# Side-chain swaps in a minibinder against CyaY

The starting design is a 93-residue minibinder aimed at CyaY, a bacterial iron-sulfur cluster assembly protein.

Target sequence: MNPSEFDSLADAMMERIARAVEESGADCDCEPKDAGVLELEFADGSRIVVNRHSAAREIWVAARSGGYHFRWNGSGWVDTRGGGELLAALSKLVSEQSNRAVVLR

Starting design: NNHAGLVFSPDQAQELMIVIGTMAETLAKNGNLSDEEEEELLDLLRDLEDGEPDFPAKLDRVWEKYSNRLSPEKRQEYKTKMQELIAEAEAEQ

Predicted structure:
Amino acid sequence: MNPSEFDSLADAMMERIARAVEESGADCDCEPKDAGVLELEFADGSRIVVNRHSAAREIWVAARSGGYHFRWNGSGWVDTRGGGELLAALSKLVSEQSNRAVVLR
Amino acid sequence: NNHAGLVFSPDQAQELMIVIGTMAETLAKNGNLSDEEEEELLDLLRDLEDGEPDFPAKLDRVWEKYSNRLSPEKRQEYKTKMQELIAEAEAEQ
Repeated sequence: MNPSEFDSLADAMMERIARAVEESGADCDCEPKDAGVLELEFADGSRIVVNRHSAAREIWVAARSGGYHFRWNGSGWVDTRGGGELLAALSKLVSEQSNRAVVLR
Repeated sequence: NNHAGLVFSPDQAQELMIVIGTMAETLAKNGNLSDEEEEELLDLLRDLEDGEPDFPAKLDRVWEKYSNRLSPEKRQEYKTKMQELIAEAEAEQ
């Protein structure tokens, strides 16, 4: 994957994540930061941060439970350690830190 | 003074992941990292995520190697955050 293709796919996914969080009704504030970073802040002060690492061609998620890395496989962003699709994984992480069931679409 | 065996709480580890990941992206976007150097920073991030016991020593080496490539403002910001997190973890030991 060349850098331009990665940036386009990653930009689209970052925007999709932001919209999905806003539309989900999750009890968290979603804030874009410098360099295309997304920060979700929950009522208890905890955070989830979504970023990219361009040389690795990854989207990276830093949550209370750990760090998670996703790569484009031709049809979706999937966990590099077999943890599944990004929005499904992020749904689980958001649900855990908001203490309510959240589905990101 | 490598802080060998230092244990970070989940919140402290998350903050360190954010600092390391943001530093790596900042340096890479400015053209201040080769692909090999960026992989070294990402390996450090994975060592933190995996709870590797030698992570604090690796963090010190990476900081010594890369910190002067940051703007003075970013260097001070990241240094302050890392020092606070290390001091908190040491106090909880």

The binder lays two helices across the target's strands and neighbouring turns. On helix 1, Asp11 and Glu15 form salt bridges with the target's Arg64 and Arg47, Gln14 hydrogen-bonds to target backbone, and Met17, Ile18 and Glu25 pack against the target's Trp60, Val49 and Arg52, respectively. Helix 2 runs from Glu38, beside the target's Ala55, to Glu49 and Asp50, which meet the target's Trp60, His69 and Arg81.

All structures and changes in binding described here are computed, and none has been confirmed by measurement. Each variant is made from, and compared with, the parent sequence, meaning the best design up to that point.

## A13S

The A13S variant is predicted to associate with the target about as readily as the parent sequence. Position 13 on helix 1 makes no lasting target contact as alanine or serine, so the added hydroxyl has no partner there. The swap is not kept.

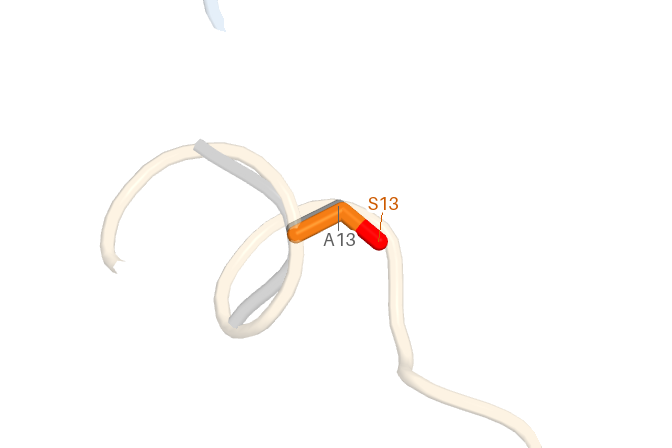
Close-up of A13S, with the old side chain gray and the new one orange; target residues, blue in these views, are too distant to appear here. Only one of the repeated predictions is pictured each time, with dashes for its possible hydrogen bonds; the discussion ignores those that don't recur across predictions.

## E52K

E52K makes the modelled interaction neither stronger nor weaker. Neither glutamate nor lysine at this binder loop position holds a contact with the target, which probably explains why a charge reversal passes unnoticed. Glu52 stays.

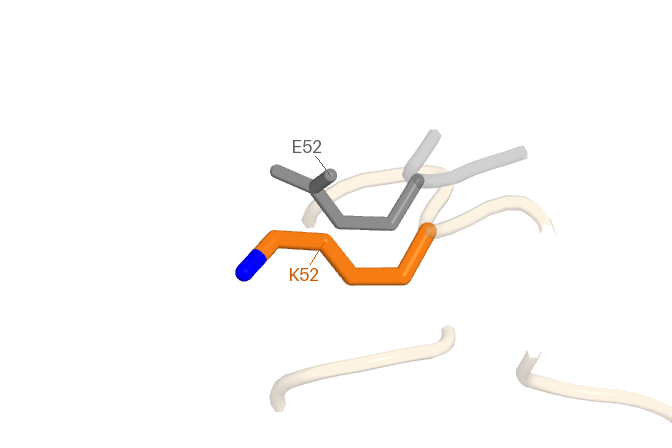
Close-up of E52K, with no target residue near enough to draw.

## E49I

Following E49I, the complex is predicted to be far less stable. The binder's Glu49, on helix 2, hydrogen-bonds to the target's Trp60 and His69 and packs against Gly67 and His69. Isoleucine's side chain cannot accept hydrogen bonds, and the variant yields no reliable bound structure. This suggests that the glutamate helps position the whole binder, and it is retained.

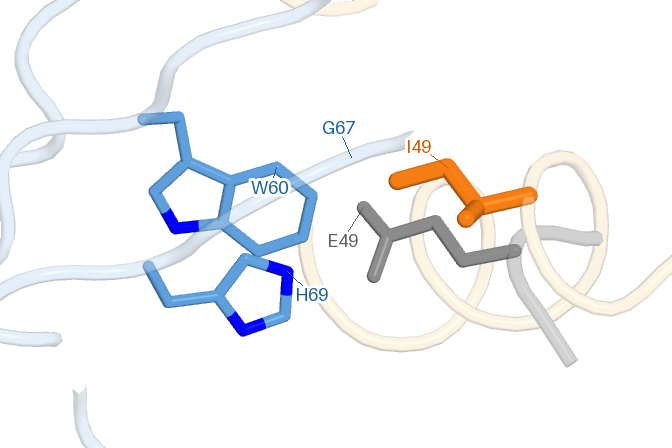
Close-up of E49I with the target's Trp60, Gly67 and His69.

## E25P

The E25P variant is predicted to associate far more readily than the parent sequence. Glu25 on helix 1 rests against the target's Arg52, whereas proline only brushes the target's Ala35, Asn51 and His53.

The more telling change lies a turn away, where the backbone of the binder's Gly21 gains hydrogen bonds to the target's Asn51 and His53. Proline lacks an amide hydrogen, so it may free the Gly21 carbonyl from its usual helical pairing and offer it to the target. The binder's Gln14 also gains packing on the target's Arg64, while Gln14 and Met17 lose it on Ala62. This variant becomes the parent sequence.

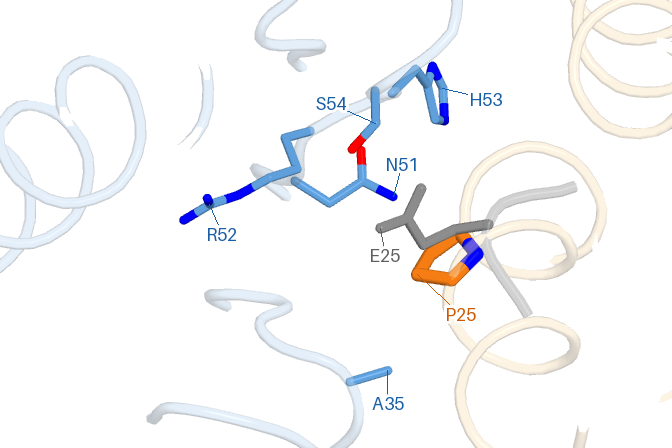
Close-up of E25P with the target's Ala35, Asn51, Arg52, His53 and Ser54.

## D35W

Relative to the parent sequence, D35W weakens the predicted interaction. Aspartate and tryptophan at this helix 2 position both pack on the target's Ala55, so the large ring finds no new partner. The binder's nearby Glu38 loses its packing on the target's His53, though that may not be the cause. The swap is dropped.

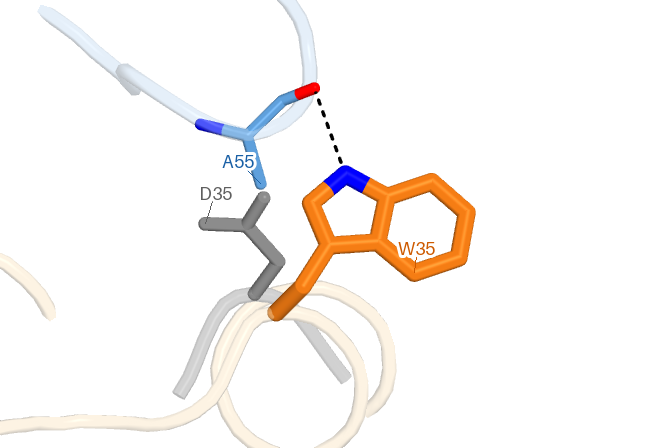
Close-up of D35W with the target's Ala55.

## E49P

With E49P, the modelled complex is much less stable. Proline only grazes the target's Gly67, and the hydrogen bonds to Trp60 and His69 vanish. The binder's Gly21, Thr22 and Glu38 also lose contacts with the target's His53, Val37 and Ser54, respectively. Proline may strain helix 2, but the missing carboxylate is what this variant shares with E49I. Glu49 stays.

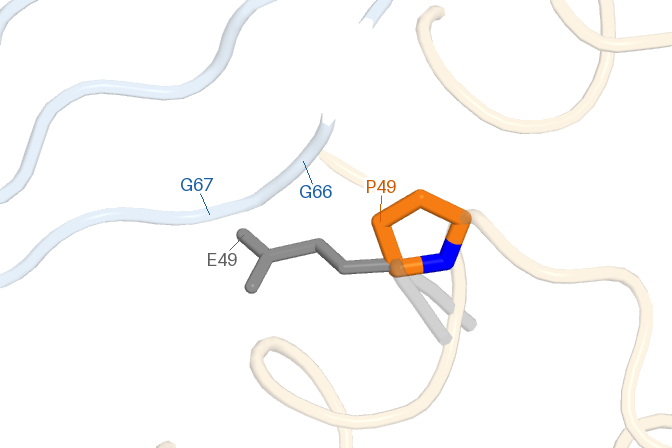
Close-up of E49P with the target's Gly66 and Gly67, the old binder overlaid on the new pose.

## D35I/E49N

The D35I/E49N variant is expected to associate far less readily than the parent sequence. The binder's Ile35 scarcely reaches the target's Ala55. Its Asn49 hydrogen-bonds to the backbone of the target's Gly67 instead of to Trp60 and His69, and the binder's Gly21 loses its bond to the target's His53. Asparagine is polar but may be too short to replace glutamate, although this pairing does not isolate its effect. Neither swap is kept.

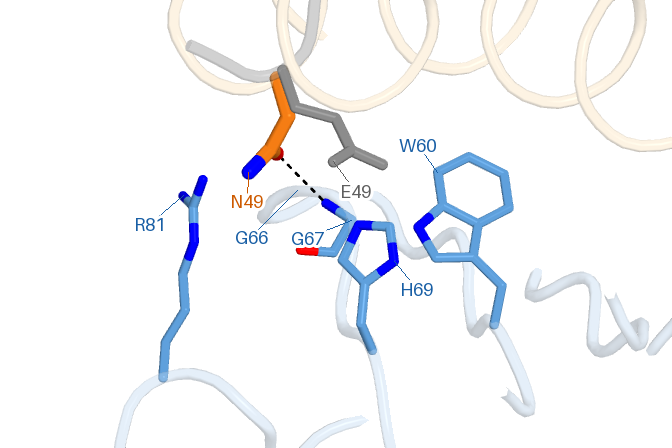
Close-up of E49N with the target's Trp60, Gly66, Gly67, His69 and Arg81.

## P25Q/E49K

P25Q/E49K makes the computed interaction much weaker. No dependable pose emerges, so the new contacts cannot be read. Glutamine removes the helpful proline, and lysine puts a positive charge where the binder's Glu49 bonds to the target's Trp60 and His69. Either could be costly, and both are discarded.

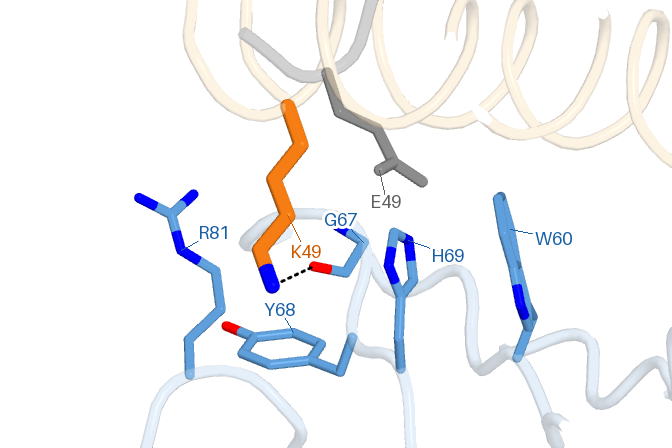
Close-up of E49K with the target's Trp60, Gly67, Tyr68, His69 and Arg81.

## E38R

Following E38R, predicted stability falls sharply. The binder's Glu38 packs along the target's His53, Ser54 and Ala55 and hydrogen-bonds to the backbone of Ser54 and Ala55. These begin a short helix, where exposed amide groups typically welcome a carboxylate. Arginine cannot play that role and keeps only the Ala55 packing, while the binder's Asp35 loses touch with that alanine. Glu38 stays.

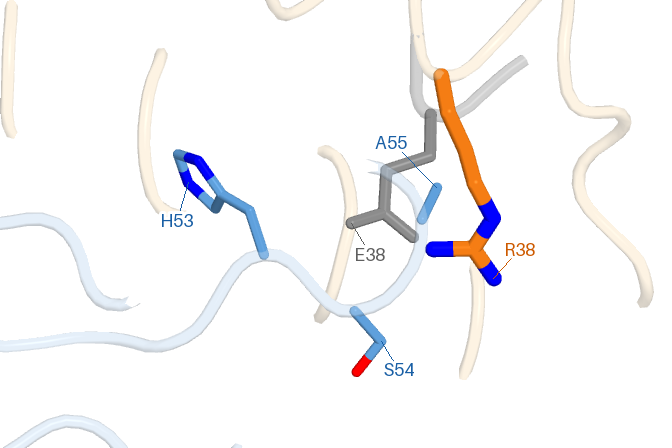
Close-up of E38R with the target's His53, Ser54 and Ala55.

## E15F/D50E

The E15F/D50E variant is predicted to associate much less readily than the parent sequence. On helix 1, phenylalanine replaces a salt bridge to the target's Arg47 with a glancing contact. On helix 2, Glu50 preserves the bridge to the target's Arg81, while Glu38 loses packing on the target's Ser54. The broken bridge is the likelier cause, but the longer acid is not tested alone. Neither swap is carried forward.

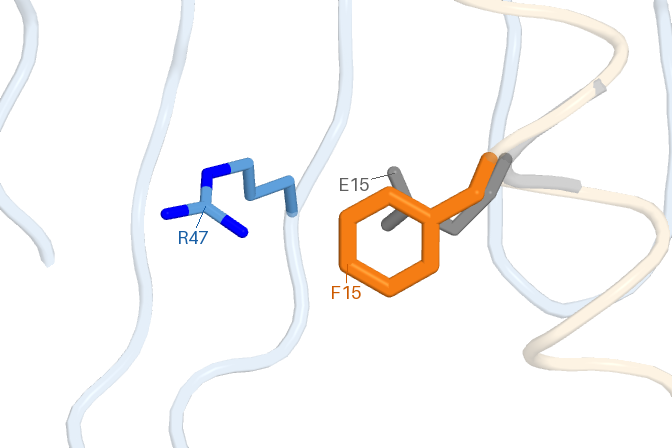
Close-up of E15F with the target's Arg47.

## D35I

On its own, D35I makes the modelled interaction weaker. Isoleucine loses the aspartate's contact with the target's Ala55, and the binder's Glu38 stops packing on the target's His53 and Ser54, so this end of helix 2 may sit less snugly. The decline is smaller than with D35I/E49N, suggesting that Asn49 adds harm there. Asp35 is retained.

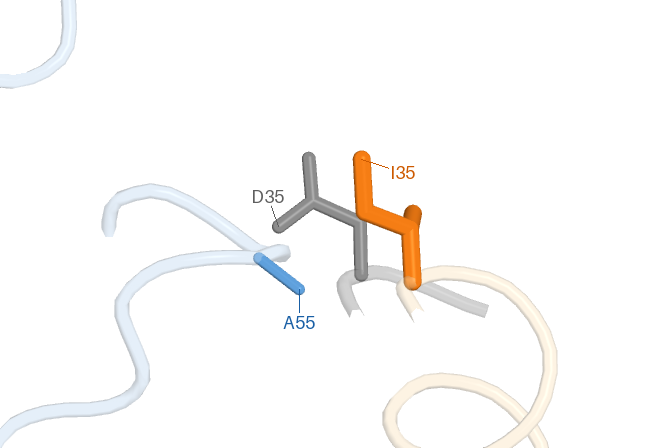
Close-up of D35I with the target's Ala55.

## I18F/G21Y

After I18F/G21Y, the complex is expected to be far less stable. On helix 1, Phe18 keeps the isoleucine's packing on the target's Val49 and adds Arg47. Tyr21 packs on the target's Val49, Asn51 and Trp60, but the glycine's backbone hydrogen bonds to Asn51 and His53 disappear.

The binder's Met17 also leaves the target's Trp60 and Gly66, while its Leu42 and Arg46 pick up Trp60. The rings plausibly prop helix 1 away from its close fit, and the new packing does not compensate. Their separate effects are unknown, and both are dropped.

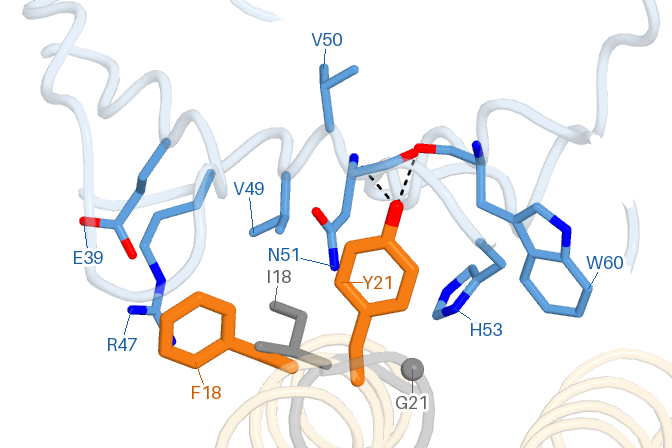
Close-up of I18F/G21Y with target residues including Arg47, Val49, Asn51, His53 and Trp60.

## D50F

The D50F variant is predicted to associate far less readily than the parent sequence. The binder's Asp50 forms a salt bridge with the target's Arg81, whereas phenylalanine merely lies against it. With no other contact changes, the result points to a need for negative charge here. Asp50 stays.

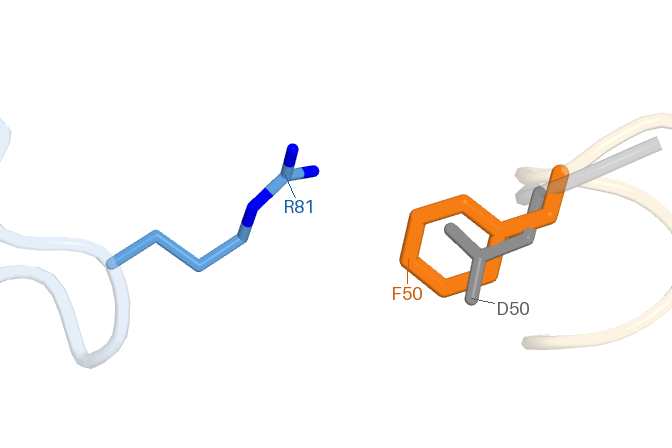
Close-up of D50F with the target's Arg81.

## E49G

E49G greatly weakens the computed interaction. Glycine keeps none of the glutamate's contacts with the target's Trp60, Gly67 and His69, and the binder's Gly21 and Thr22 lose their hold on the target's His53 and Val37. Since glycine adds no bulk, crowding alone is unlikely to explain the losses at this position. The swap is discarded.

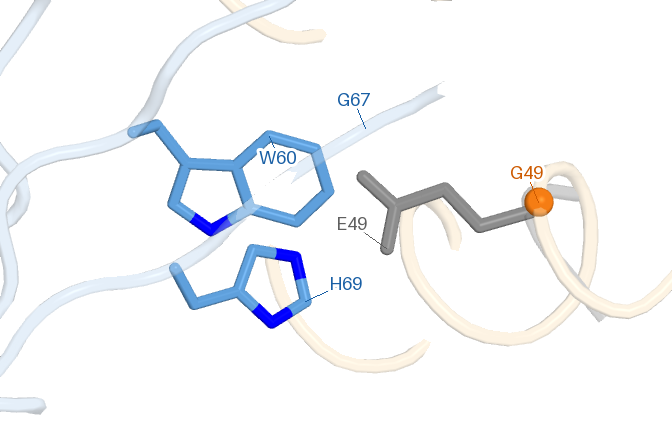
Close-up of E49G with the target's Trp60, Gly67 and His69.

## Q14M/D35L

Following Q14M/D35L, the modelled complex is about equally stable. The binder's Met14 gives up the glutamine's hydrogen bond to the backbone of the target's Arg47 but still packs on Ala63 and Arg64. Leu35 keeps contact with the target's Ala55, while the binder's Glu38 again slips off the target's His53. The swaps may each be neutral or may offset one another. The parent sequence is unchanged.

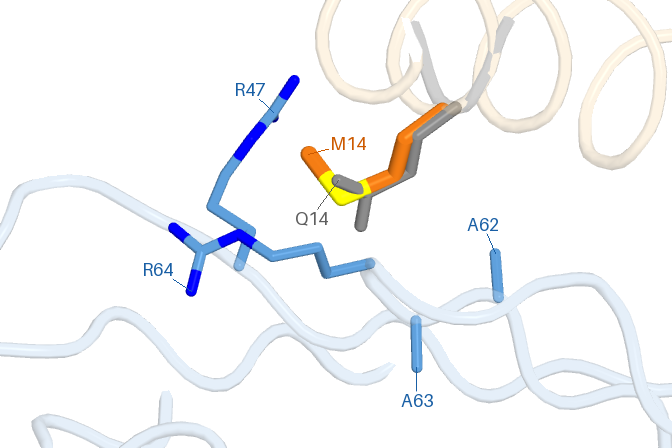
Close-up of Q14M with the target's Arg47, Ala62, Ala63 and Arg64.

## E49T

The E49T variant is expected to associate much less readily than the parent sequence. Threonine packs on the target's Gly67 but does not bond to Trp60 or His69. The binder's Met17 regains the target's Ala62, yet its Gly21, Thr22 and Glu38 all lose contacts. A short hydroxyl seems no substitute for glutamate's reach and charge, so Glu49 stays.

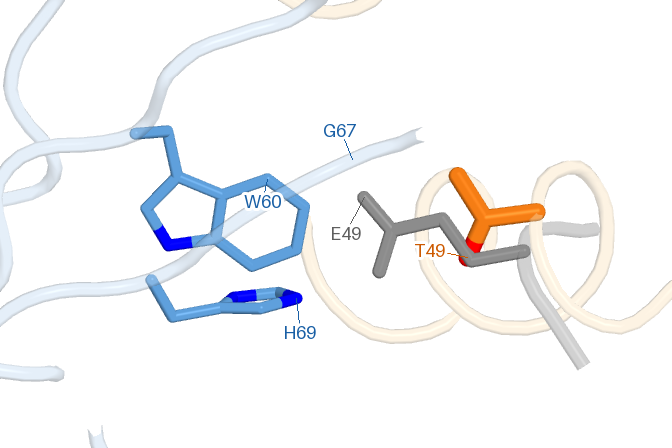
Close-up of E49T with the target's Trp60, Gly67 and His69.

## E38L

Relative to the parent sequence, E38L makes the predicted interaction far weaker. Like arginine, leucine touches only the target's Ala55, loses the backbone hydrogen bonds to Ser54 and Ala55, and costs the binder's Asp35 its contact. Similar results from such different side chains suggest that the carboxylate is what matters. Glu38 is retained.

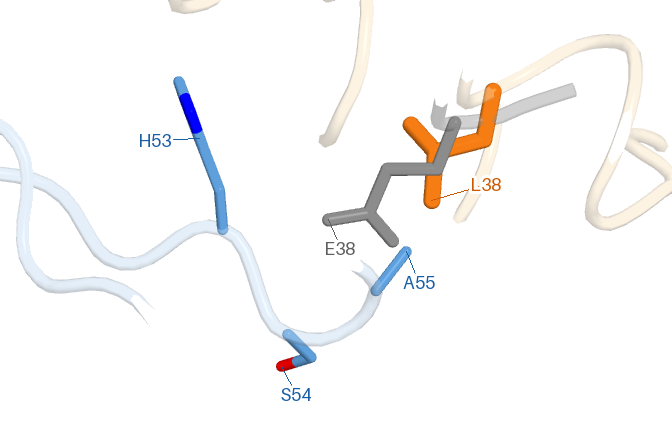
Close-up of E38L with the target's His53, Ser54 and Ala55.

## E39M

With E39M, the complex is predicted to be more stable. Glu39 on helix 2 hardly meets the target's Ala55, whereas methionine packs on Ala55 and Ala56. A flexible nonpolar chain probably suits these methyl groups better than a charge does. The binder's Arg46 also gains packing on the target's His69, and trades an unfavorable closeness to the target's Arg71 for one to Arg81. This variant becomes the parent sequence.

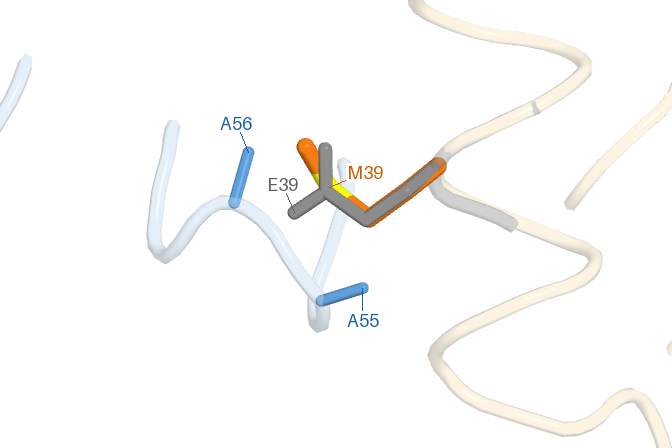
Close-up of E39M with the target's Ala55 and Ala56.

## Q14L/A28R

The Q14L/A28R variant is predicted to associate more readily than the parent sequence. On helix 1, Leu14 forgoes the hydrogen bond to the backbone of the target's Arg47 and extends its packing from Ala63 and Arg64 to Ala62. Arg28 reaches the target's Ser54, where alanine has no lasting contact. The binder's Met17 and Ile18 also gain packing on the target's Ala62 and Arg47, respectively. Broader packing may explain the gain, but neither swap can be credited alone. Both are kept.

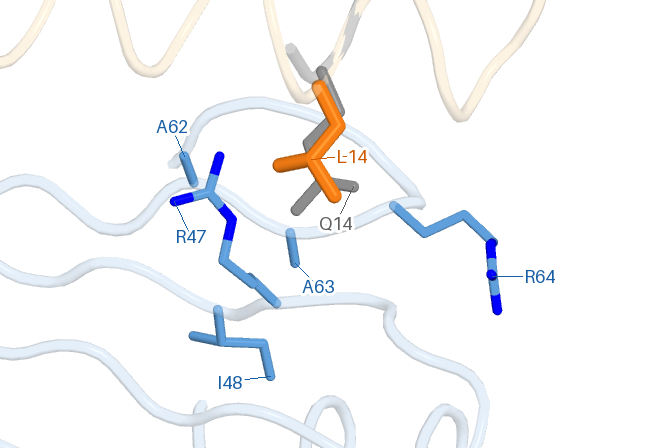
Close-up of Q14L with the target's Arg47, Ile48, Ala62, Ala63 and Arg64.

## The resulting design

The best design carries Q14L/E25P/A28R/E39M. Its interface is modelled with confidence, and it is predicted to bind far better than the starting design.

Final sequence: NNHAGLVFSPDQALELMIVIGTMAPTLRKNGNLSDEEEMELLDLLRDLEDGEPDFPAKLDRVWEKYSNRLSPEKRQEYKTKMQELIAEAEAEQ

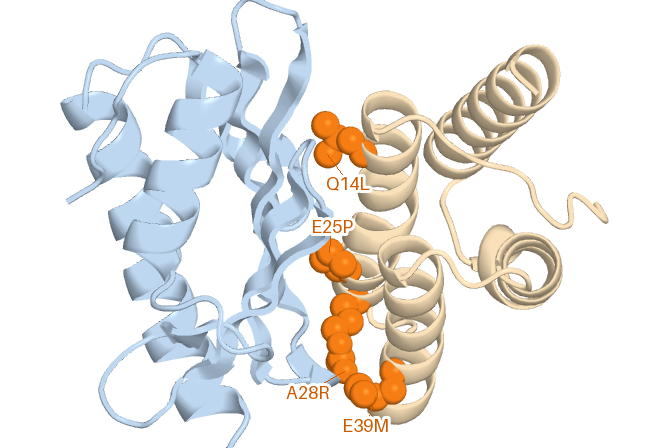
The whole final complex, with the target pale blue, the binder pale orange and the side chains that differ from the start as orange spheres.

## What CyaY wants from a binder

The predictions favor precisely placed acids on helix 2: Glu38 at the backbone of the target's Ser54 and Ala55, Glu49 at its Trp60 and His69, and Asp50 at its Arg81. Every variant that removes one of these acids fares far worse. The binder's Asp11, Glu15 and Lys29 add salt bridges to the target's Arg64, Arg47 and Asp34, though none is tested alone.

On helix 1, the predictions favor Pro25 with a small Gly21, an arrangement that appears to let the binder's backbone bond to the target's Asn51 and His53. Nonpolar side chains cover the rest: Leu14, Met17 and Ile18 lie over the target's Ala62, Trp60 and Val49, and Met39, Leu42 and Leu45 over its Ala55, His53 and Trp60. Arg28 at the target's Ser54 is supported only together with Leu14.

The computed results argue against trading the interface acids for hydrophobic bulk, placing aromatic rings at binder positions 18 and 21 together, or putting tryptophan or isoleucine at position 35. The swaps tried away from the target, at binder positions 13 and 52, make no appreciable predicted difference.